The target is a DUF4406 domain-containing protein from Bacteroidales.

Target sequence: MKIYISLPISGHDIEQVEARCIFTAAMLQEQGHTPISPLELDHRDPEDYEAVIGTDITALLCCDAVYFCKDWETSRGCRLEYQAAKIYGKEIILEQ

Starting antibody Fv, with heavy chain (HC) and light chain (LC) each numbered sequentially: VH: EVKLQQSGAELVKPGASVKLSCTASGFTYGYAVTHWVKQRPGQGLEWIGRISNYDKKTKYDPKFQGKATITVDMYSNIAYLRLTSLTSEDTAVYYCGRYTSGNGLGLWGAGTTVTVSS VL: DIELTQSPSSVPVTLGESVSISCRSSTSLLEGSEYEILYWFLQRPGQSPQLLIYYVSNRASGVSDRFSGSGSGTDFTLRISRVEAGDFGVYYCLQLTKSPGTFGSGTKLEIK

Backbone model:
């Protein structure tokens, strides 16, 4: 499956966020999936937060499933991604 | 192919300031963290600090507080290192390094030599 | 601040030999952190650093499988099997787990 990774970024230690993305992607890849990380997306204008969010949602909608990392509920972006996944019938996978 | 292009060598007088640049080319926009590293002649690597363009937050080694200022121009994809009140201790090669997804801190510039001479 | 102490500071090596390089942290990198952000670099004479290993044990793209990283907490090791001419230079560990980031003292690998 193509699986979008949803995780909190804002307000977190960026070095730990980088590591979480890499290890989550590796785990999904070992399970035979194609991980899609928000850190790898082409955000043409990083300061345009609406455009960034739009790019992330587009990538999510092109996936079969969304993997939600721990503490996703504390993130506005993750909560938006959760609703998008529900509305458009994407498989929702929650990190234990 | 992604490259980090660093600005040219600097010969400066004590007490002056210098601003070094690190330009990413062939790179897509988005998440980036740029690190700056110092190496004095014949010595090891010293971490100066880094800036994340995601939230524009910086981290510095306390030894460089007040000496170094790291900034980024997200639109042009250029990171900067400004050094002030230069002394002979600032004579070094300065490297920029950048996070690359899937490899951590794997992309490095060729370095900029700064020489502080009276 | 975390201090990273590398040993040995210098090691003469014959081509084809295997060698281990140690990086010891003054404080556990797992204390209060989920991931150990520990890197290994090689700096050849006159060159910029080259990433070998990221996050303790992961080889960077294009790096020979003769290089491997291991360890946890306070003790980390870089192993180099079948040393080749291109492996000579100075090896550095770097931790970014705790602020500020810190480099190890360096280990020079030189021909015997």
């Amino acid at each position: 499956m193509k699986i979008y990774i949803s995780l909190p970024i804002s307000g977190h230690d960026i070095e730990q966020v980088e590591a979480r993305c890499i290890f989550t992607a590796a785990m999904l890849q070992e399970q035979g999936h194609t991980p899609i990380s928000p850190l790898e997306l082409d955000h043409r204008d990083p300061e345009d937060y609406e455009a960034v969010i739009g790019t992330d949602i587009t990538a999510l909608l092109c996936c079969d499933a969304v993997y939600f990392c721990k503490d996703w509920e504390t993130s506005r972006g993750c909560r938006l991604e959760y609703q998008a996944a529900k509305i458009y019938g994407k498989e929702i996978i929650l990190e234990q | 192919e992604v490259k980090l292009q660093q600005s040219g060598a600097e010969l400066v007088k004590p007490g002056a300031s210098v601003k070094l640049s690190c330009t990413a080319s062939g790179f897509t926009y988005g998440y980036a963290v740029t690190h700056w590293v110092k190496q004095r002649p014949g010595q090891g690597l010293e971490w100066i600090g880094r800036i994340s363009n995601y939230d524009k937050k910086t981290k510095y080694d306390p030894k460089f507080q007040g000496k170094a200022t790291i900034t980024v121009d997200m639109y042009s994809n250029i990171a900067y290192l400004r050094l002030t009140s230069l002394t002979s201790e600032d004579t070094a090669v300065y490297y920029c390094g950048r996070y690359t997804s899937g490899n951590g801190l794997g992309l490095w510039g060729a370095g900029t030599t700064v020489t502080v001479s009276s | 601040d975390i201090e990273l102490t590398q040993s040995p500071s210098s090691v003469p090596v014959t081509l084809g030999e295997s060698v281990s390089i140690s990086c010891r942290s003054s404080t556990s990198l797992l204390e209060g952190s989920e991931y150990e952000i520990l890197y290994w670099f090689l700096q050849r004479p006159g060159q910029s650093p080259q990433l070998l290993i990221y996050y303790v044990s992961n080889r960077a793209s294009g790096v020979s499988d003769r290089f491997s990283g291991s360890g946890s907490g306070t003790d980390f090791t870089l192993r180099i099997s079948r040393v080749e001419a291109g492996d000579f230079g100075v090896y550095y560990c770097l931790q970014l787990t705790k602020s500020p980031g810190t480099f190890g003292s360096g280990t020079k690998l030189e021909i015997k």

All structures and binding effects described here are predicted by computation, not measured in a laboratory.

The first design changes HC lysine 59 to tyrosine and HC glycine 102 to leucine. HC Lys59 forms salt bridges with the target's Asp13 and Glu15, while HC Gly102 grazes Ile22 (residues without a chain label belong to the target). Predicted affinity falls sharply. HC Tyr59 finds no steady partner, HC Leu102 packs against Ala25, Pro35, Ser37 and Glu40, and the LC loses backbone hydrogen bonds to Gln16. Either substitution could be responsible, and the starting design remains the incumbent.

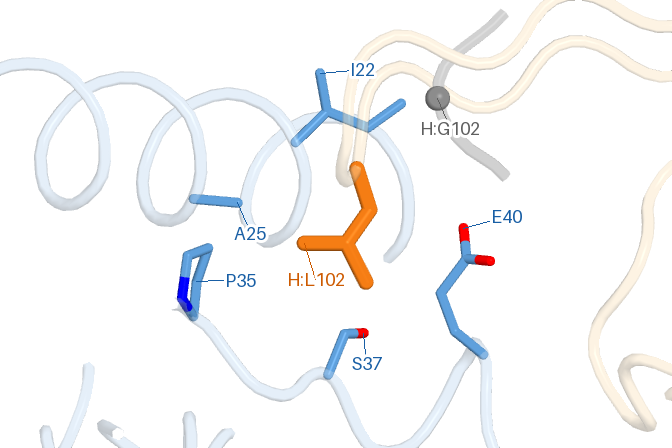
HC glycine 102 to leucine, with the old residue in gray, the new in orange, and target residues including Ile22, Pro35 and Glu40 in blue. Only one of the repeated predictions is pictured each time, with dashes for its possible hydrogen bonds; the discussion ignores those that don't recur across predictions.

The second design combines HC serine 52 to valine, LC serine 33 to glutamine, LC isoleucine 37 to tyrosine and LC tyrosine 55 to lysine. The serines brush Ile14 and Gln16, respectively; LC Ile37 rests on Glu15, and LC Tyr55 covers Ala19, Ile22 and Phe23. The design is predicted to bind far worse. No reliable binding arrangement emerges, but placing a charge against the nonpolar patch under LC Tyr55 is a plausible cause.

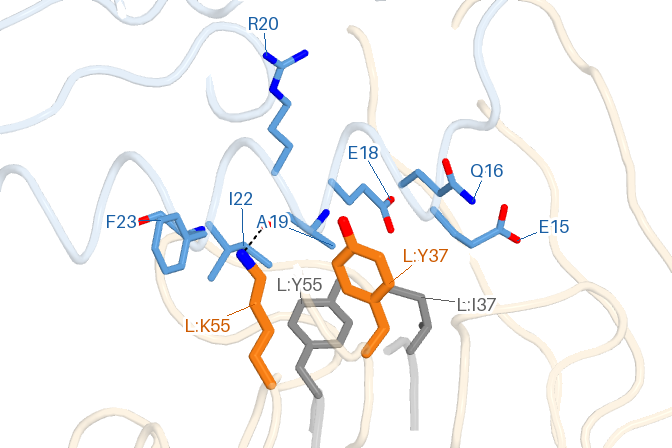
LC tyrosine 55 to lysine and isoleucine 37 to tyrosine, with Glu15, Ala19, Ile22 and Phe23.

Next, in CDR-H1, come HC threonine 28 to glycine and HC tyrosine 29 to histidine. The threonine lightly contacts Asp42, and the tyrosine skims Leu41, Asp42 and His43. The pair is predicted to be neutral. HC Gly28 has no lasting contact, while HC His29 packs against Arg44 and hydrogen-bonds to it, apparently exchanging one marginal set of interactions for another.

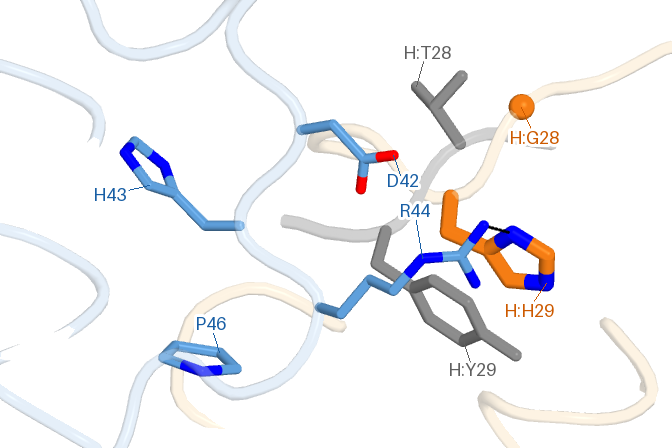
HC tyrosine 29 to histidine and threonine 28 to glycine, near Asp42, His43 and Arg44.

The fourth design changes HC tyrosine 31 to lysine, HC tyrosine 99 to histidine, HC serine 101 to alanine and LC threonine 97 to tyrosine. HC Tyr31 lies against Ile14, Glu18 and Leu39, and HC Tyr99 against Glu18 and Ile22. HC Ser101 hydrogen-bonds to Glu40, and LC Thr97 sits at the edge of Asp13 and Gln16. Predicted affinity falls. HC Lys31 retains only Leu39, HC His99 only Glu18, and HC Ala101 cannot supply the serine's hydrogen bond. LC Tyr97 merely grazes Gln16. The cost may be spread over several substitutions.

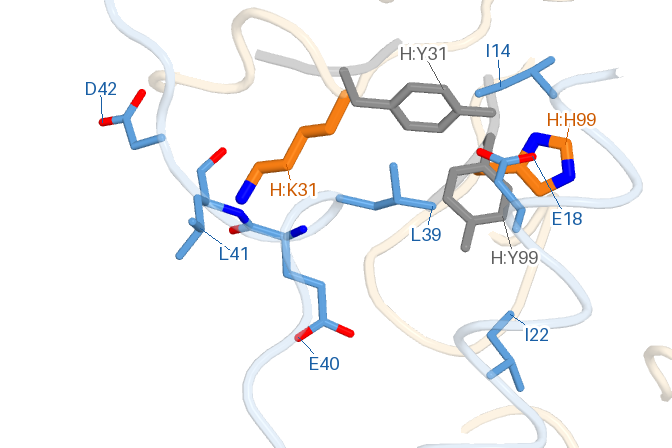
HC tyrosine 31 to lysine and tyrosine 99 to histidine, with Ile14, Glu18, Ile22 and Leu39.

The fifth design pairs HC tyrosine 31 to phenylalanine with HC tyrosine 99 to histidine, replacing the same rings that flank Glu18. Predicted affinity is essentially unchanged. Packing again shrinks to Leu39 and Glu18, respectively, so that shrinkage alone is unlikely to explain the fourth design. Suspicion shifts to its HC Lys31, HC Ala101 or LC Tyr97.

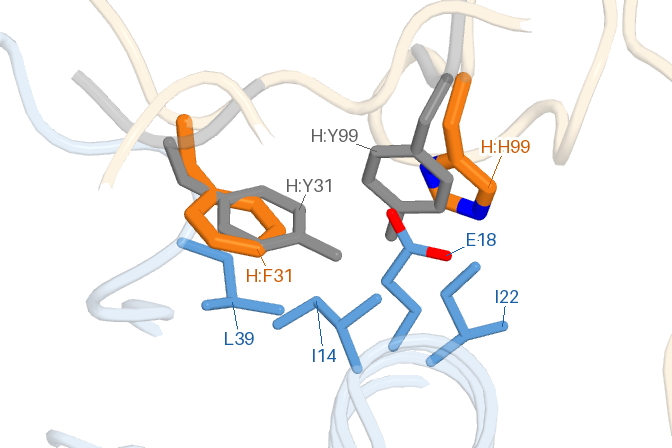
HC tyrosine 31 to phenylalanine and tyrosine 99 to histidine, with Ile14, Glu18, Ile22 and Leu39.

The sixth design makes HC arginine 50 to histidine, HC tyrosine 54 to phenylalanine, HC lysine 59 to glycine and LC tyrosine 35 to valine. Both basic residues pair with Glu15, the lysine also with Asp13, and HC Tyr54 contacts Ile9. LC Tyr35 spans Gln16, Ala19, Arg20 and Phe23. The combination is predicted to be deleterious. The antibody shifts, the salt bridges disappear, and HC Phe54 moves to Ile14 and Pro46. LC Val35 reaches only Ala19 and Arg20, probably being too short to cover the helix as the ring does.

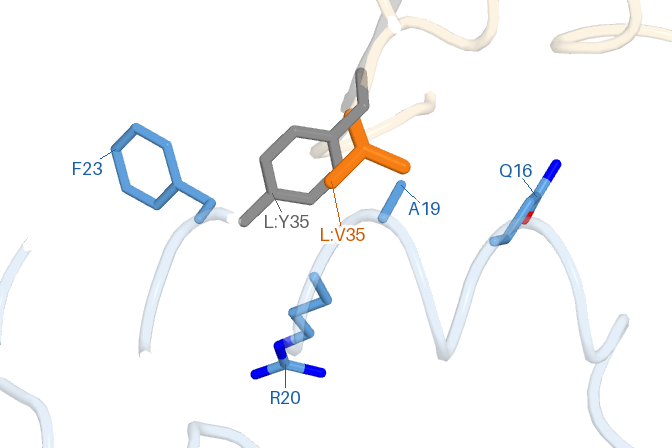
LC tyrosine 35 to valine, beside Gln16, Ala19, Arg20 and Phe23.

The seventh design has one substitution, HC arginine 50 to leucine, at a CDR-H2 residue salt-bridged to Glu15. It is predicted to bind about as well as the incumbent. HC Leu50 and LC Leu96 now pack against Glu15, which also loses its bridge to HC Lys59. Such ion pairs may yield little net benefit, since forming them requires stripping water from both charges.

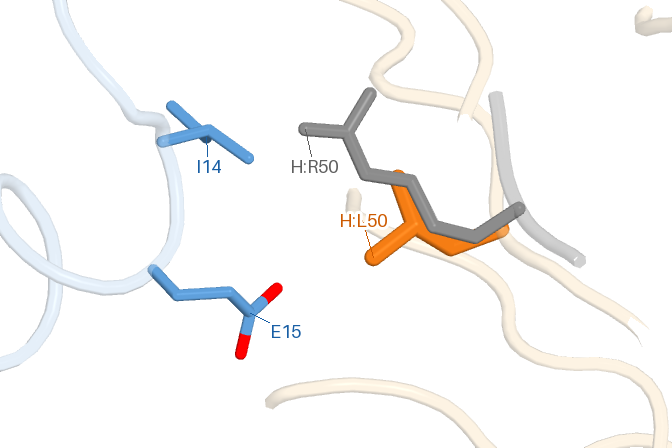
HC arginine 50 to leucine, beside Ile14 and Glu15.

The eighth design joins HC tyrosine 29 to serine and HC glycine 102 to alanine with LC tyrosine 35 to glutamate and LC tyrosine 55 to phenylalanine. The HC residues make only glancing contacts, while the LC tyrosines share Ala19 and Phe23. It is predicted to bind worse. HC Ser29 hydrogen-bonds to the Leu39 backbone, but neither new LC residue packs on Phe23, and LC Glu34 loses its salt bridge to Arg20. A loosened hold on this helix is the likely cost.

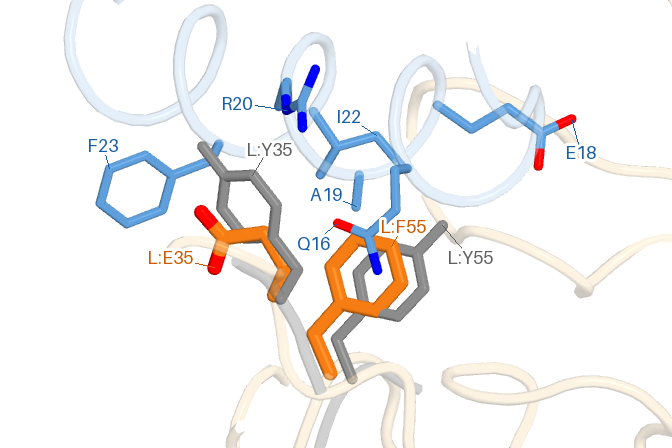
LC tyrosine 35 to glutamate and tyrosine 55 to phenylalanine, with Ala19, Arg20, Ile22 and Phe23.

The ninth design changes only LC threonine 97 to lysine, in CDR-L3, where the threonine brushes Asp13 and Gln16. The substitution is predicted to be deleterious. Lysine forms no salt bridge, while LC Glu34 and LC Tyr35 lose their backbone hydrogen bonds to Gln16 and LC Glu34 releases Arg20. A large side chain here may disturb the neighboring CDR-L1, which would also fit the tyrosine in the fourth design.

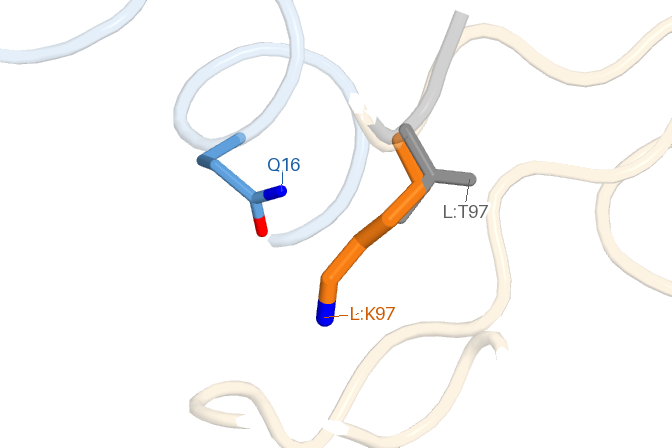
LC threonine 97 to lysine, beside Gln16.

The tenth design carries HC valine 33 to isoleucine, HC tyrosine 99 to arginine, HC glycine 102 to threonine and LC serine 99 to arginine. The valine packs on Ile14, the tyrosine on Glu18 and Ile22; the glycine skims Ile22, and the serine has no steady partner. The net effect is predicted to be neutral. HC Ile33 extends to Glu15 and Glu18, and HC Arg99 bridges Glu18 and Glu40 while hydrogen-bonding to the Leu39 backbone. Desolvation and the lost packing on Ile22 may offset these gains.

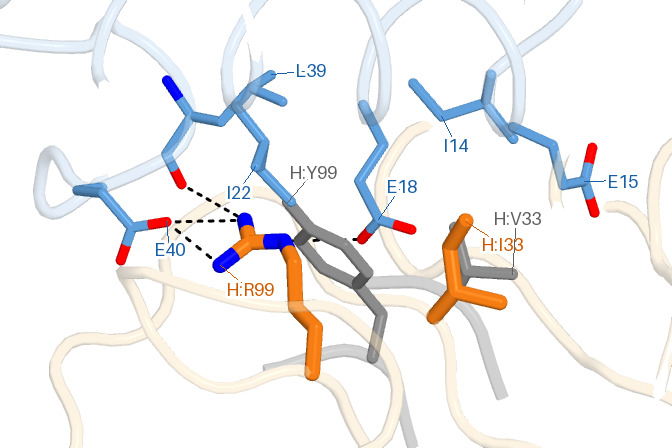
HC tyrosine 99 to arginine and valine 33 to isoleucine, with Ile14, Glu18, Leu39 and Glu40.

The eleventh design makes HC valine 33 to leucine, HC lysine 56 to leucine, LC tyrosine 54 to tryptophan and LC tyrosine 55 to tryptophan. HC Val33 contacts Ile14 and HC Lys56 pairs with Glu47. The framework residue LC Tyr54 grazes Ile22, beside the patch that LC Tyr55 covers. Predicted affinity drops steeply. The complex cannot be modelled with confidence, so crowding by adjacent tryptophans and loss of the Glu47 bridge remain conjectures.

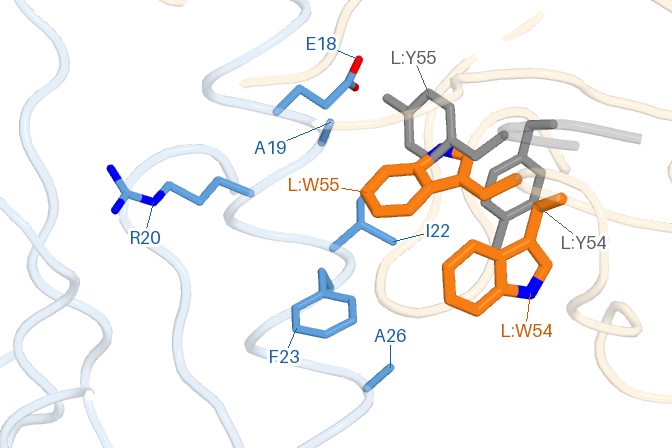
LC tyrosine 55 to tryptophan and tyrosine 54 to tryptophan, near Ala19, Ile22 and Phe23.

The twelfth design combines HC serine 52 to alanine, HC tyrosine 99 to arginine, LC isoleucine 37 to arginine and LC tyrosine 55 to leucine. The original residues border Ile14, Glu18, Glu15 and the Ala19–Ile22–Phe23 patch, respectively. This design is predicted to bind worse. HC Ala52 packs on Ile14, HC Arg99 again bridges Glu18 and Glu40, and LC Arg37 hydrogen-bonds to the Glu15 backbone. However, LC Leu55 misses Ala19, and CDR-L1 loses its hydrogen bonds to Gln16. Because HC Arg99 also appears in a neutral design, the LC substitutions are the likelier liability.

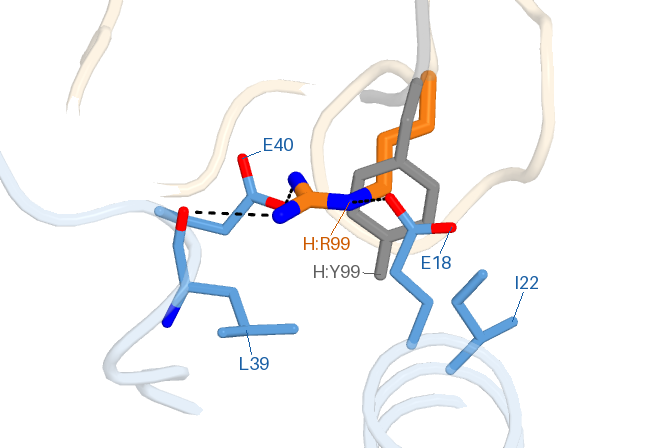
HC tyrosine 99 to arginine near Glu18, Leu39 and Glu40, with the earlier binder superimposed on the new pose.

The thirteenth design changes HC glycine 30 to phenylalanine and LC serine 99 to leucine. The glycine, in CDR-H1, lies just within reach of His43 and Pro46, and the serine makes no steady contact. Predicted affinity rises, and this design becomes the incumbent. HC Phe30 packs against His43, Pro46, Tyr49 and Val52, while LC Leu99 only brushes Glu15. Filling a largely nonpolar site probably drives the gain, although the substitutions are not tested separately. The gain comes even though HC Lys59 loses its salt bridges.

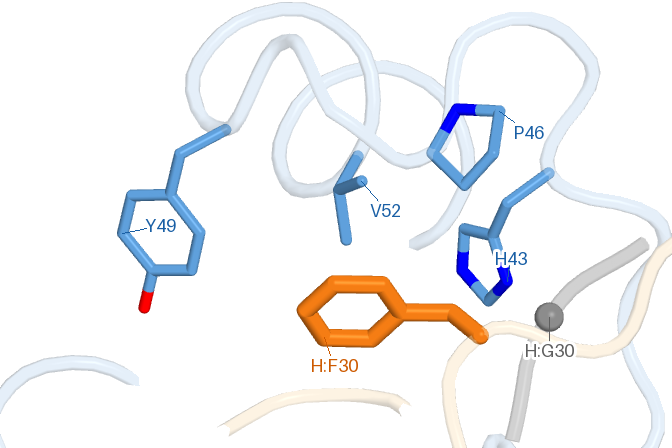
HC glycine 30 to phenylalanine, among His43, Pro46, Tyr49 and Val52.

The fourteenth design adds HC phenylalanine 27 to tyrosine, LC isoleucine 37 to tyrosine, LC tyrosine 54 to isoleucine and LC tyrosine 55 to lysine. In the incumbent, HC Phe27 packs on Asp42, LC Ile37 skims Glu15, Gln16 and Ala19, and both tyrosines contact Ile22. The set is predicted to be strongly deleterious. As in the second design, which shares LC Tyr37 and LC Lys55, no dependable complex emerges. That pair is therefore suspect, though its members cannot be judged individually.

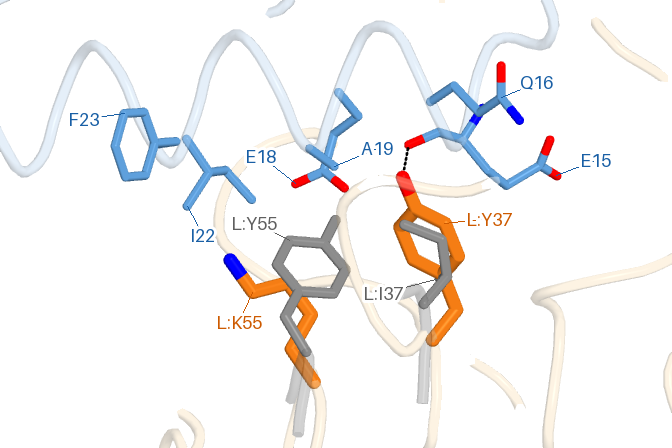
LC isoleucine 37 to tyrosine and tyrosine 55 to lysine, with Glu15, Ala19, Ile22 and Phe23.

The fifteenth design makes the single substitution HC glycine 102 to lysine, at a CDR-H3 position that now grazes Glu40. It is predicted to be beneficial, and the design takes over as incumbent. The lysine itself only skims Ile22, although HC Tyr29 gains packing on Leu41 and HC Tyr99 on Leu39. Direct contacts do not explain the result. Long-range attraction to the acidic target is one possibility, which the uncharged leucine, alanine and threonine tried here could not offer.

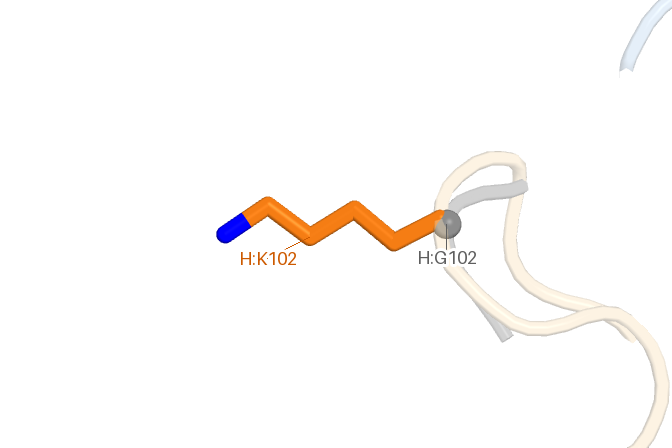
HC glycine 102 to lysine, with no target residue near enough to be shown.

The sixteenth design changes HC valine 33 to alanine, HC tyrosine 99 to serine, HC serine 101 to proline and HC asparagine 103 to threonine. The valine contacts Ile14, and the tyrosine Glu18, Ile22 and Leu39; the serine hydrogen-bonds to Glu40, and the asparagine brushes Ile22. The design is predicted to bind better and replaces the incumbent. HC Ser99 hydrogen-bonds to Glu18 and HC Pro101 packs on Leu39 and Glu40, while HC Ala33 and HC Thr103 make only light contact. HC Tyr31 now packs on Pro38 and hydrogen-bonds to Asp56. Smaller side chains may let CDR-H1 settle more closely, and proline may stiffen CDR-H3, but no single substitution can be credited.

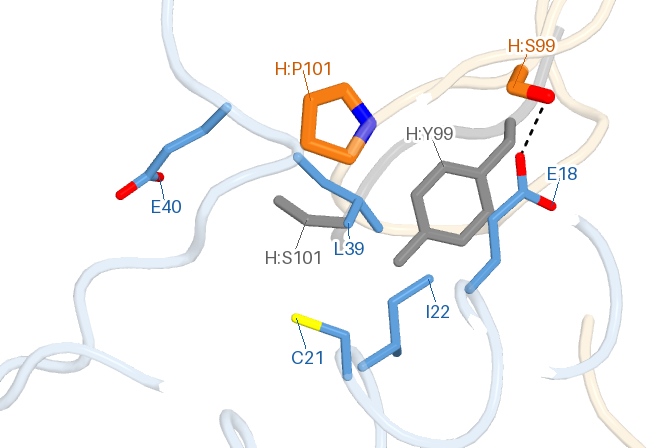
HC tyrosine 99 to serine and serine 101 to proline, with Glu18, Ile22, Leu39 and Glu40.

This design is the best overall and is predicted to bind far better than the start, with a confidently modelled interface. It carries HC Phe30, Ala33, Ser99, Pro101, Lys102 and Thr103, together with LC Leu99.

Final sequence: VH: EVKLQQSGAELVKPGASVKLSCTASGFTYFYAATHWVKQRPGQGLEWIGRISNYDKKTKYDPKFQGKATITVDMYSNIAYLRLTSLTSEDTAVYYCGRSTPKTGLGLWGAGTTVTVSS VL: DIELTQSPSSVPVTLGESVSISCRSSTSLLEGSEYEILYWFLQRPGQSPQLLIYYVSNRASGVSDRFSGSGSGTDFTLRISRVEAGDFGVYYCLQLTKLPGTFGSGTKLEIK

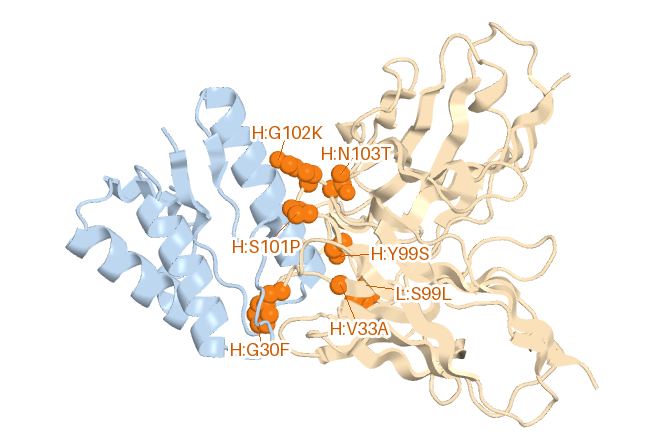
The final complex, with the target in pale blue, the binder in pale orange and the substituted side chains as orange spheres.

Against this target, the predictions favor aromatic packing on two surfaces. On the helix bearing Ala19, Arg20, Ile22 and Phe23, they favor tyrosines at LC 35 and 55, isoleucine at LC 37 and a small residue such as threonine at LC 97. Every design altering these positions is predicted to bind worse, although only LC 97 is tested alone. On the second surface, they favor phenylalanine at HC 30 against His43, Pro46 and Val52, with HC Tyr31 reaching Pro38, Leu39 and Asp56. Nearby, the preferred combination has compact residues at HC 33, 99 and 101, and lysine at HC 102.

Salt bridges from HC Arg50 to Glu15, HC Lys56 to Glu47 and LC Glu34 to Arg20 persist in the best design, but the first is replaceable, and extra bridges to Glu18 and Glu40 bring no evident predicted gain. Above all, the predictions disfavor designs that put charged or bulkier side chains at the LC positions lining the helix.